The target is adenosine deaminase from Gammaproteobacteria.

Target sequence: MNPLIKALPKVELHIHIEGTLEPDLMFSLAKRNKISLPYKNRDELKAAYQFTNLQSFLNLYYAGTNVLQTEEDFYDLTWSYIEKIHPQNVRHTELFFDPQTHTSRDIPIGVVIQGIHQALIQAQKQYHISSS

Starting antibody Fv, numbered sequentially along each chain: VH: QVQLQQSDAELVKPGASVKISCKASGYDILFSELHWVKQKPEQGLEWIGYIYPGNDKTKYNEKFKGKATLTADKSSSTAYMQLNSLTSEDSAVYFCKMSRHRYWGQGTTLTVSS VL: DIVMTQSQKFMSTSLGNRVSVTCKASQNILFFLAWFQQKPGQSPKTLIYSAKTRISGVPDRFTGSGSGTDFTLTINNVQSEDLAEYFCQQYAETPRTFGGGTKLEIK

Here is the predicted structure of the unmutated complex.
């Protein structure tokens, strides 16, 4: 890979923050919130991320959104994404979330917005990554 | 800046119950989890649990299930911790805190003595 | 439960020096680590969240580093007001657990 391409400033568009949840974070949040996952351990969850069809992707997506319970969880999710894109030299990101996925689980919309927003404020302060 | 003001020190007899308060100002507690922490002299810190006042969801350290009950009054921005069936092991300083905030409550000293 | 170990219970240093307080988790906790400062006779104050993120109002001389199981709080240019006990805490699993603390003395 060309080192110049890695150094280029980048923009990441149309990211659904719920879809950025990675295996280690999902497992940790499940443990923190005492939520059962349909995977026995971290290795099984990591193997499931090698999905080959839409249904297995959706199973992971919904398992992931189920572990998100608190303002802290949405902050940690967003911050994990920020920490992933910062070394890639991403300087701007366009983030979306699905309100009904969370409100249907009795999670107030203000919780979700507060967690994401505070992490984005910190990303601008610490890494100069802007967002929309 | 968030400020957390806790109720005054308590001296109680074994077997009694006590309710410690934590009033938040400068921030709407509906948006954050409020945590309770125990500190005995010379010993470290123990996490008791949290309450999210927005929907009254709670999470407890198993050690404190049955001992501590966390509640909140959204209208007064005040969280409460009730400690039941007190023994000398419950004598400690109890703090409230919010995630990612610099200042904790000032602490409430509980002394359980006959 | 995740055990958090601060192997040095006491540390001594001089003004202006650099000191590092270490914290080890019994299992991988990713970046779910916070650092607290408790000065004598006072309640704790939060210094660092997410392993490396300074809380607003905390001086730049406090830095956090590490991930996974090994974490460090570094205090550069130590000041007299840094006389305190320093605790780490994991918040990766319930129950959340604290390290045993490290008392920093200033000569």
């Amino acid at each position: 890979m060309n080192p110049l391409i890695k150094a280029l400033p980048k923009v990441e568009l149309h990211i659904h923050i719920e879809g950025t949840l990675e295996p280690d974070l999902m497992f940790s949040l499940a443990k923190r919130n005492k939520i059962s996952l349909p995977y026995k351990n971290r290795d099984e969850l990591k193997a499931a991320y090698q999905f080959t069809n839409l249904q297995s992707f959706l199973n992971l997506y919904y398992a992931g959104t189920n572990v998100l319970q608190t303002e802290e969880d949405f902050y940690d999710l967003t911050w994990s994404y920020i920490e992933k894109i910062h070394p890639q030299n991403v300087r701007h990101t366009e983030l979306f979330f699905d309100p009904q996925t969370h409100t249907s689980r009795d999670i107030p919309i203000g919780v979700v917005i507060q967690g994401i927003h505070q992490a984005l404020i910190q990303a601008q302060k610490q890494y100069h990554i802007s967002s929309s | 800046q968030v400020q957390l003001q806790q109720s005054d020190a308590e001296l109680v007899k074994p077997g009694a119950s006590v309710k410690i308060s934590c009033k938040a100002s400068g921030y709407d507690i509906l948006f954050s989890e409020l945590h309770w922490v125990k500190q005995k002299p010379e010993q470290g810190l123990e996490w008791i649990g949290y309450i999210y006042p927005g929907n009254d969801k709670t999470k407890y350290n198993e050690k404190f299930k049955g001992k501590a009950t966390l509640t909140a009054d959204k209208s007064s921005s005040t969280a409460y911790m009730q400690l039941n069936s007190l023994t000398s092991e419950d004598s400690a300083v109890y703090f409230c805190k919010m995630s990612r905030h610099r200042y904790w409550g000032q602490g409430t000293t509980l002394t359980v003595s006959s | 439960d995740i055990v958090m170990t601060q192997s040095q219970k006491f540390m001594s240093t001089s003004l202006g020096n650099r000191v590092s307080v270490t914290c080890k988790a019994s299992q991988n906790i990713l970046f779910f680590l916070a650092w607290f400062q408790q000065k004598p006779g006072q309640s704790p104050k939060t210094l660092i969240y997410s392993a490396k993120t300074r809380i607003s109002g905390v001086p730049d001389r406090f830095t956090g580093s590490g991930s996974g199981t090994d974490f460090t709080l570094t205090i550069n240019n130590v000041q007299s007001e840094d006389l305190a006990e320093y605790f780490c805490q994991q918040y990766a699993e319930t129950p959340r657990t604290f390290g045993g603390g490290t008392k920093l003395e200033i000569k």

All structures and outcomes here come from computation, and none has been measured in an experiment.

The first mutant, heavy Phe31Tyr + heavy Glu33Leu, brings a predicted gain and becomes the current lead. Heavy Glu33 hydrogen-bonds to the target's backbone but holds a negative charge beside target Glu71 and Glu72. Leucine gives up that bond and still rests against target Thr70 and Glu72, while either ring at heavy 31 touches target Gly110 and Gln114. Relief of charge repulsion is a plausible cause, though the replacements are not tested separately.

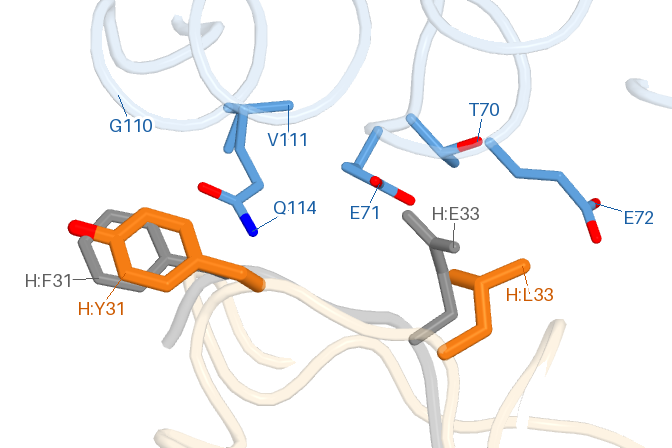
Heavy Glu33Leu + heavy Phe31Tyr near target Glu71, Glu72 and Gln114, with old side chains gray, new ones orange and target residues blue. Here and below, any dashes link polar atoms that lie close in one sampled model; the discussion ignores those that don't recur across predictions.

With heavy Arg100Tyr + light Leu30Ile, predicted binding is far weaker. In the current lead, heavy Arg100 forms a salt bridge with target Glu71 and lies against target Tyr75, while light Leu30 meets target Asp24 and Leu25. The mutant cannot be placed reliably, so there are no new contacts to explain the drop.

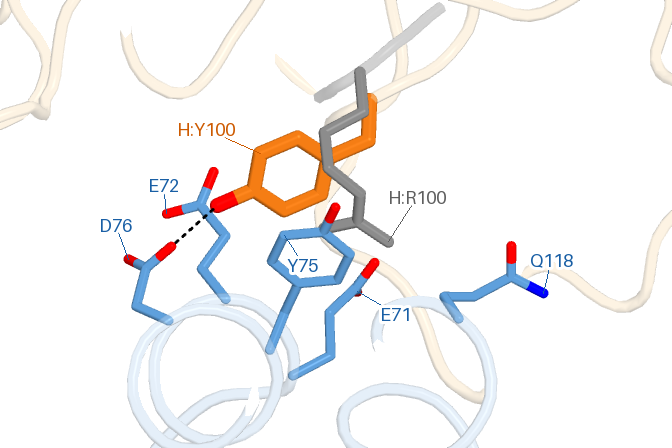
Heavy Arg100Tyr, with target Glu71, Tyr75 and Asp76.

Heavy Arg100Leu + light Phe32Gln gives a predicted loss. The leucine touches target Glu71, Tyr75 and Gln118 but cannot form the salt bridge. The glutamine trades the ring's contacts with target Leu25 and Asp76 for hydrogen bonds to target Ser28 and Asp76. Polar groups must shed water to make such bonds, so these may not repay what is lost.

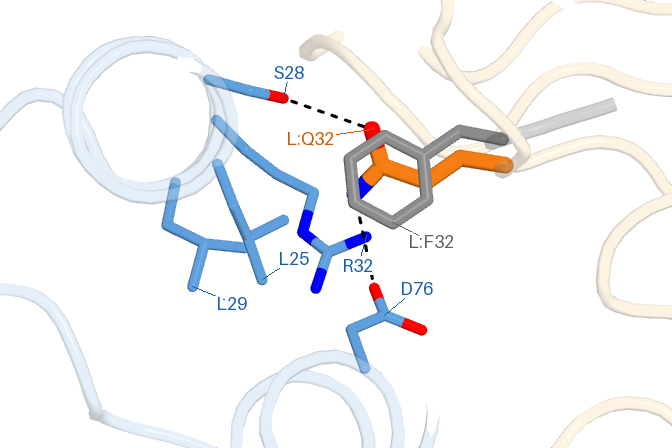
Light Phe32Gln among target Leu25, Ser28 and Asp76.

After heavy Tyr52Lys + light Ser50Met, the modelled interaction gets much weaker. Heavy 52 leaves the nonpolar target Val111 for target Thr70 and the backbone of target Gln69. Methionine presses against target Asp76 and Trp79, where serine hardly reaches the surface. Meanwhile light Leu30 loses target Leu25 and light Phe31 loses target Trp79, suggesting that the added bulk disturbs its neighbours.

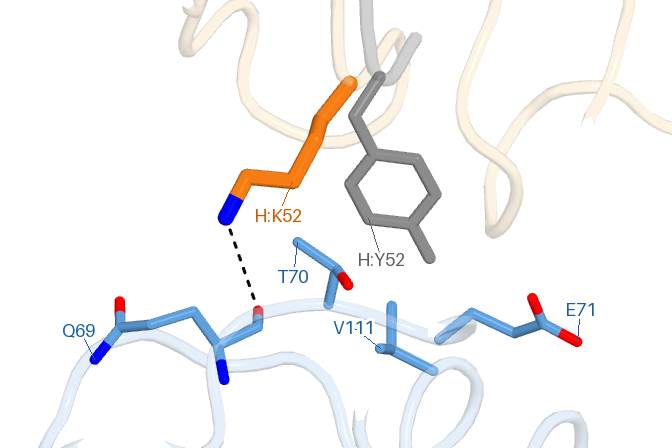
Heavy Tyr52Lys beside target Gln69, Thr70 and Val111.

Predicted affinity is much lower for heavy Leu33Ile + light Thr53Ile. Heavy 33 keeps the same partners. Light 53 gains contact with target Trp79 but loses its hydrogen bond to target Gln126, and a new salt bridge from light Lys52 to target Glu83 does not compensate. The missing hydroxyl or the altered branching at heavy 33 could be responsible.

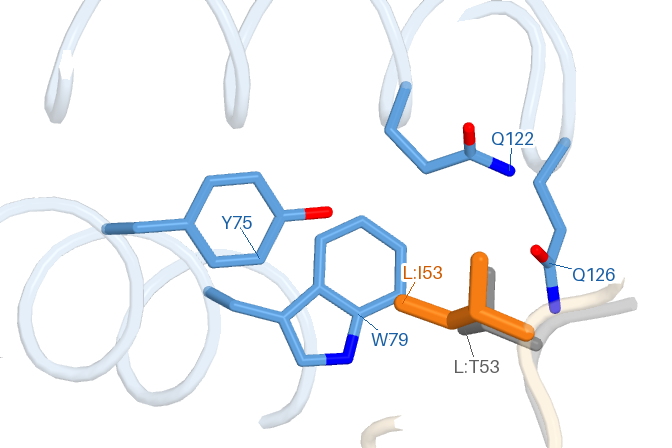
Light Thr53Ile, with target Trp79, Gln122 and Gln126.

Heavy Arg100Tyr + light Phe32Leu is expected to be a stronger binder, and both replacements carry forward. Tyrosine gives up the salt bridge to target Glu71, but lies against target Glu72 and Tyr75 and hydrogen-bonds to target Asp76. The smaller light Leu32 lets go of target Leu25 and stays on target Asp76, which light Phe31 now reaches too. Since the same tyrosine appears in an earlier large predicted loss, the accompanying replacement evidently matters.

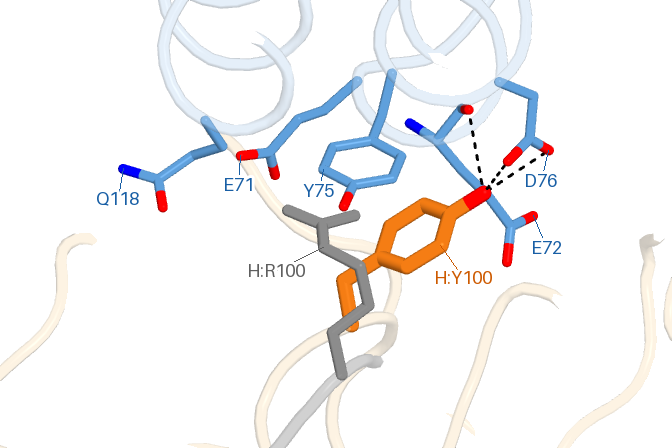
Heavy Arg100Tyr near target Glu72, Tyr75 and Asp76.

Light Leu30Ser + light Ala92Gln produces a large predicted loss, with no dependable model of the complex. Serine removes the nonpolar bulk that meets target Asp24 and Leu25. Glutamine adds a long side chain where the backbone of light Ala92 is close enough to hydrogen-bond to target Ser28. Lost packing and crowding are both possible causes.

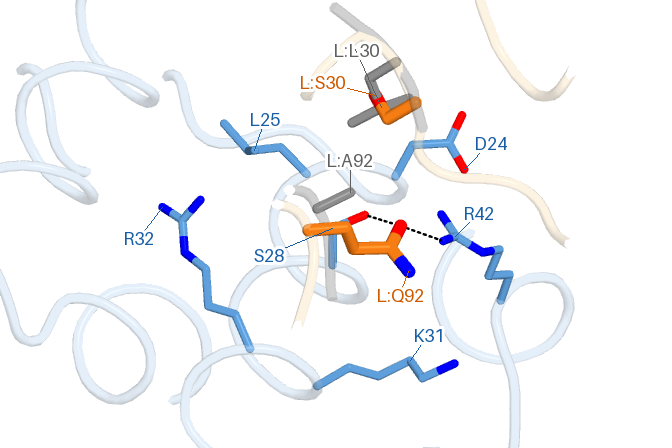
Light Leu30Ser + light Ala92Gln, with target Asp24, Leu25 and Ser28.

For heavy Asn55Tyr + light Thr94Gln, predicted binding is weaker. Where asparagine only grazes target Asp106, tyrosine lies along target Asp106, Ile107 and Pro108 and bonds to the backbone there. However, light 94 loses target Lys34, though it keeps its bond to the backbone of target Arg32, and heavy Tyr100 loses its bond to target Asp76. These losses seem to outweigh the new patch.

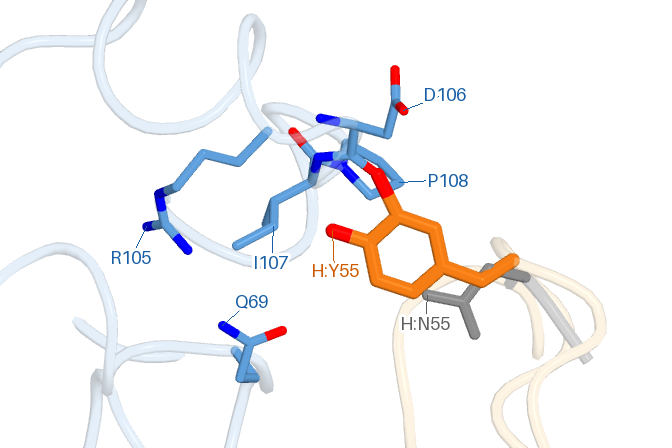
Heavy Asn55Tyr beside target Asp106, Ile107 and Pro108.

The modelled interaction gets far weaker with heavy Tyr27Ser + light Leu32Tyr, and the mutant's placement is uncertain. Heavy Tyr27 only brushes target Gln114 in the current lead, whereas light Leu32 sits against target Asp76. Phenylalanine fits at light 32 in earlier designs, so the trouble may be tyrosine's extra hydroxyl, or a heavy-chain loop that needs its ring for support.

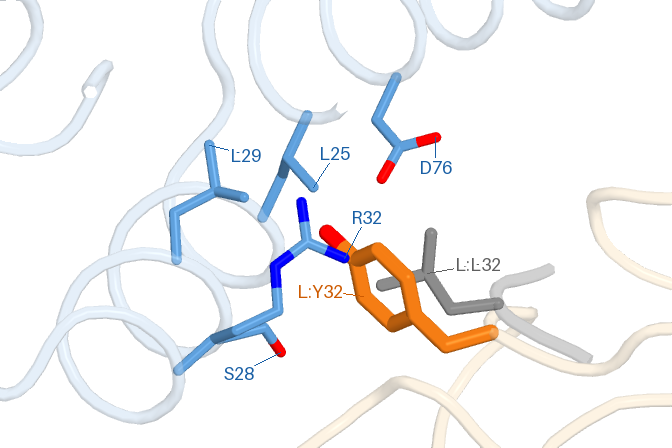
Light Leu32Tyr among target Leu25, Arg32 and Asp76.

Heavy Tyr31Glu + light Arg96Tyr lowers predicted affinity. Glutamate keeps target Gly110 but loses target Val111, a poor partner for a charged group. At light 96, tyrosine removes a positive charge beside target Arg32 and leans against that residue, but reduces the salt bridge with target Glu72 to a hydrogen bond. That bridge may be worth more than the repulsion costs.

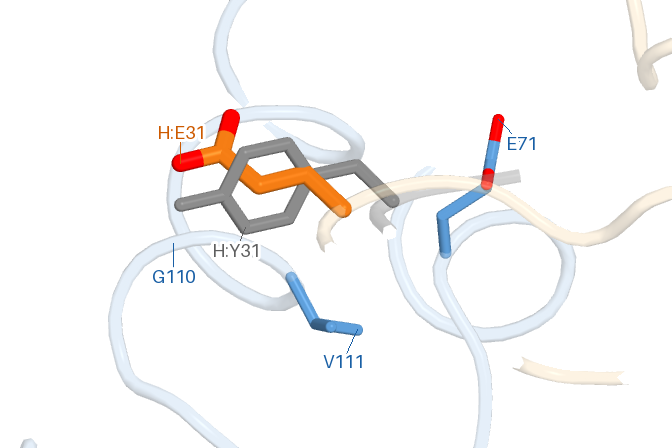
Heavy Tyr31Glu, with target Glu71, Gly110 and Val111.

Heavy Tyr52Ser + light Phe31Glu is expected to be a much weaker binder. Two rings disappear: heavy Tyr52 from target Thr70 and Val111, and light Phe31 from target Asp76, Trp79 and Ser80. No trustworthy arrangement emerges, but less nonpolar contact and a new acid near target Asp76 are reasonable suspects.

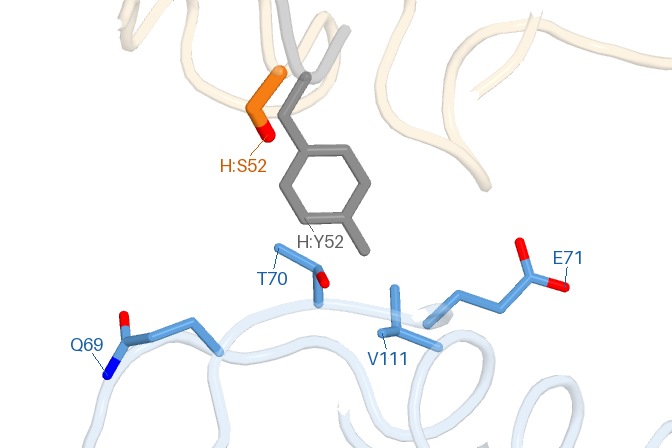
Heavy Tyr52Ser, overlaid on the earlier design's pose, with target Thr70 and Val111.

Predicted affinity is higher with heavy Tyr100Arg + light Leu30Ile, which becomes the current lead. Arginine exchanges the hydrogen bond to target Asp76 for its original salt bridge with target Glu71. Isoleucine touches target Asp24 and Leu25 just as leucine does, and nearby light Asn28 gains a hydrogen bond to target Asp24. Light Ile30 fares very differently alongside heavy Tyr100 and light Phe32, so these positions appear to depend on one another.

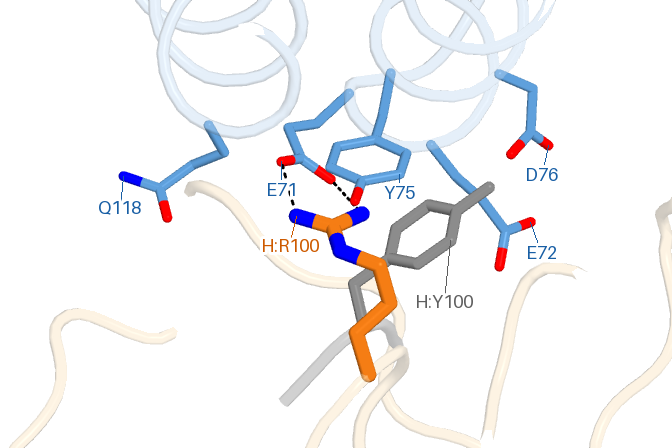
Heavy Tyr100Arg beside target Glu71, Tyr75 and Asp76.

Heavy Tyr52Trp + light Thr94Ser leaves predicted binding about the same and is not kept. Tryptophan holds on to target Val111 and extends to target Thr70 and Pro108. Serine still touches target Arg32 but loses the bond to its backbone and the contact with target Lys34. The two effects may cancel, or both may be small.

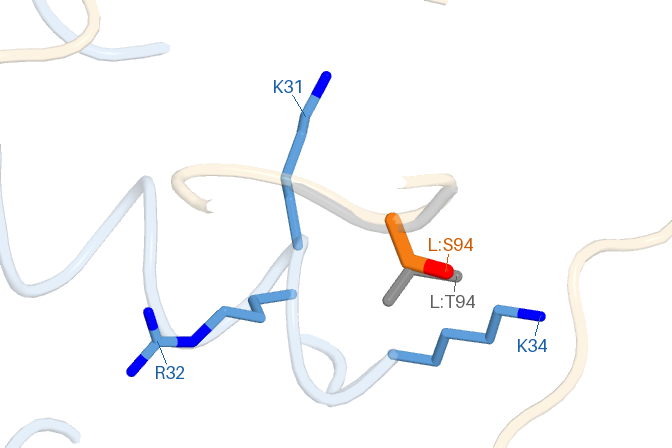
Light Thr94Ser near target Lys31, Arg32 and Lys34.

With heavy Tyr31Phe + heavy Tyr50Thr, predicted affinity is essentially unchanged, and the current lead stays. Phenylalanine retains target Gly110 and Val111 and adds target Gln114. Heavy Tyr50 only skims target Asn33 and Thr70, and threonine makes no lasting contact. Neither the hydroxyl at heavy 31 nor the ring at heavy 50 seems essential.

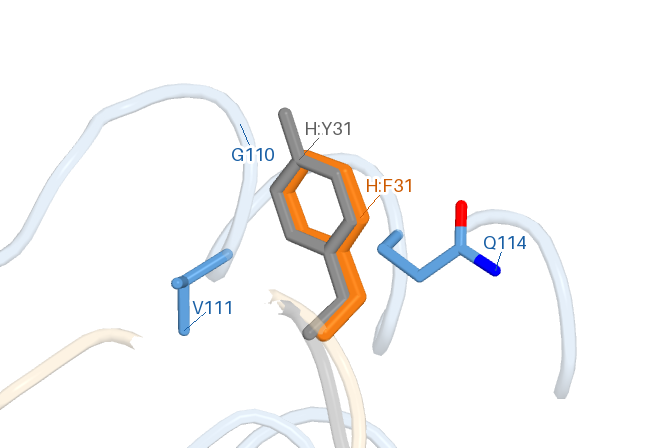
Heavy Tyr31Phe, with target Gly110, Val111 and Gln114.

Heavy Arg100Ile + light Thr94Leu makes the modelled interaction weaker. Both positions keep their neighbours: target Glu71 and Tyr75 for heavy 100, and target Arg32 and Lys34 for light 94. But hydrocarbon side chains can supply neither the salt bridge nor the hydrogen bond to the target's backbone, which probably explains the decline.

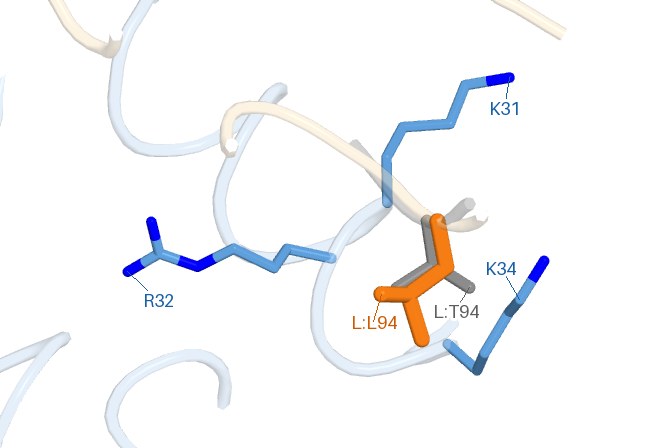
Light Thr94Leu beside target Lys31, Arg32 and Lys34.

Light Tyr91Phe + light Arg96Asn results in a predicted loss. Light 91 bonds to target Arg32 through its own backbone, so that contact survives. The short asparagine falls out of steady contact, giving up the salt bridge to target Glu72, and light Thr94 loses target Lys34. Again, escaping the repulsion from target Arg32 does not appear to pay for the bridge.

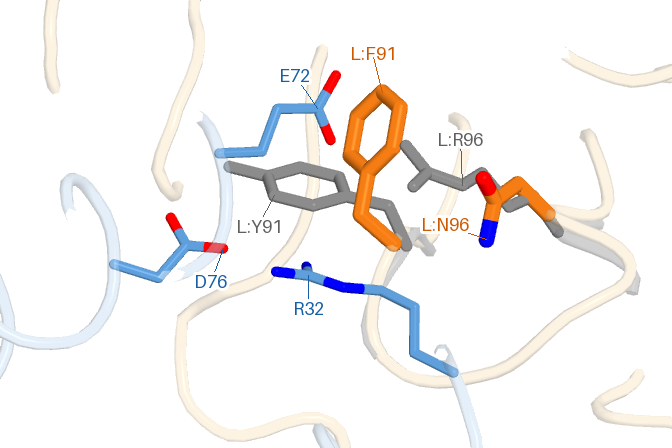
Light Tyr91Phe + light Arg96Asn, with target Arg32, Glu72 and Asp76.

The best design overall carries heavy Phe31Tyr + heavy Glu33Leu + light Leu30Ile + light Phe32Leu, and its predicted binding is far stronger than that of the starting antibody.

Final sequence: VH: QVQLQQSDAELVKPGASVKISCKASGYDILYSLLHWVKQKPEQGLEWIGYIYPGNDKTKYNEKFKGKATLTADKSSSTAYMQLNSLTSEDSAVYFCKMSRHRYWGQGTTLTVSS VL: DIVMTQSQKFMSTSLGNRVSVTCKASQNIIFLLAWFQQKPGQSPKTLIYSAKTRISGVPDRFTGSGSGTDFTLTINNVQSEDLAEYFCQQYAETPRTFGGGTKLEIK

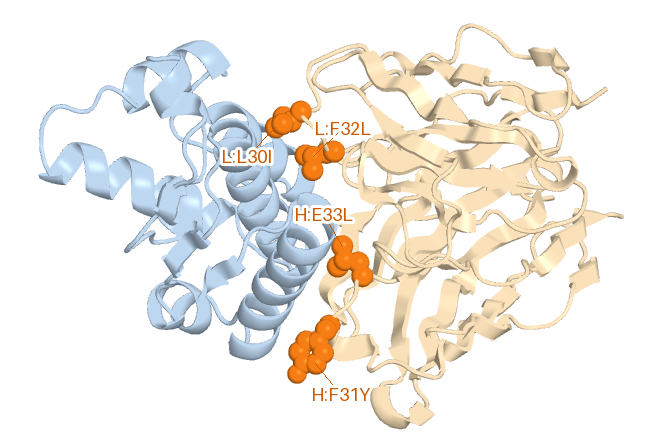
The whole final complex, with the target pale blue, the binder pale orange and side chains that differ from the start as orange spheres.

Against this target, the predictions favor meeting its acidic Glu71 and Glu72 with arginines at heavy 100 and light 96, and with an uncharged leucine at heavy 33. Tyrosine can also serve at heavy 100 when light 30 and light 32 are both leucine. Around that core they favor rings at heavy 31 and heavy 52 for the patch at target Gly110 and Val111, phenylalanine at light 31 for target Trp79, and isoleucine and leucine at light 30 and light 32. Threonine suits light 53 and light 94, where it bonds to target Gln126 and the backbone of target Arg32.

Because replacements come in pairs, these preferences are inferences. With that caution, the predictions argue against acids at heavy 31, heavy 33 or light 31, against swapping nonpolar contact residues for polar ones, against extra bulk at light 50 or light 92, and against trading salt bridges or hydrogen bonds for packing alone.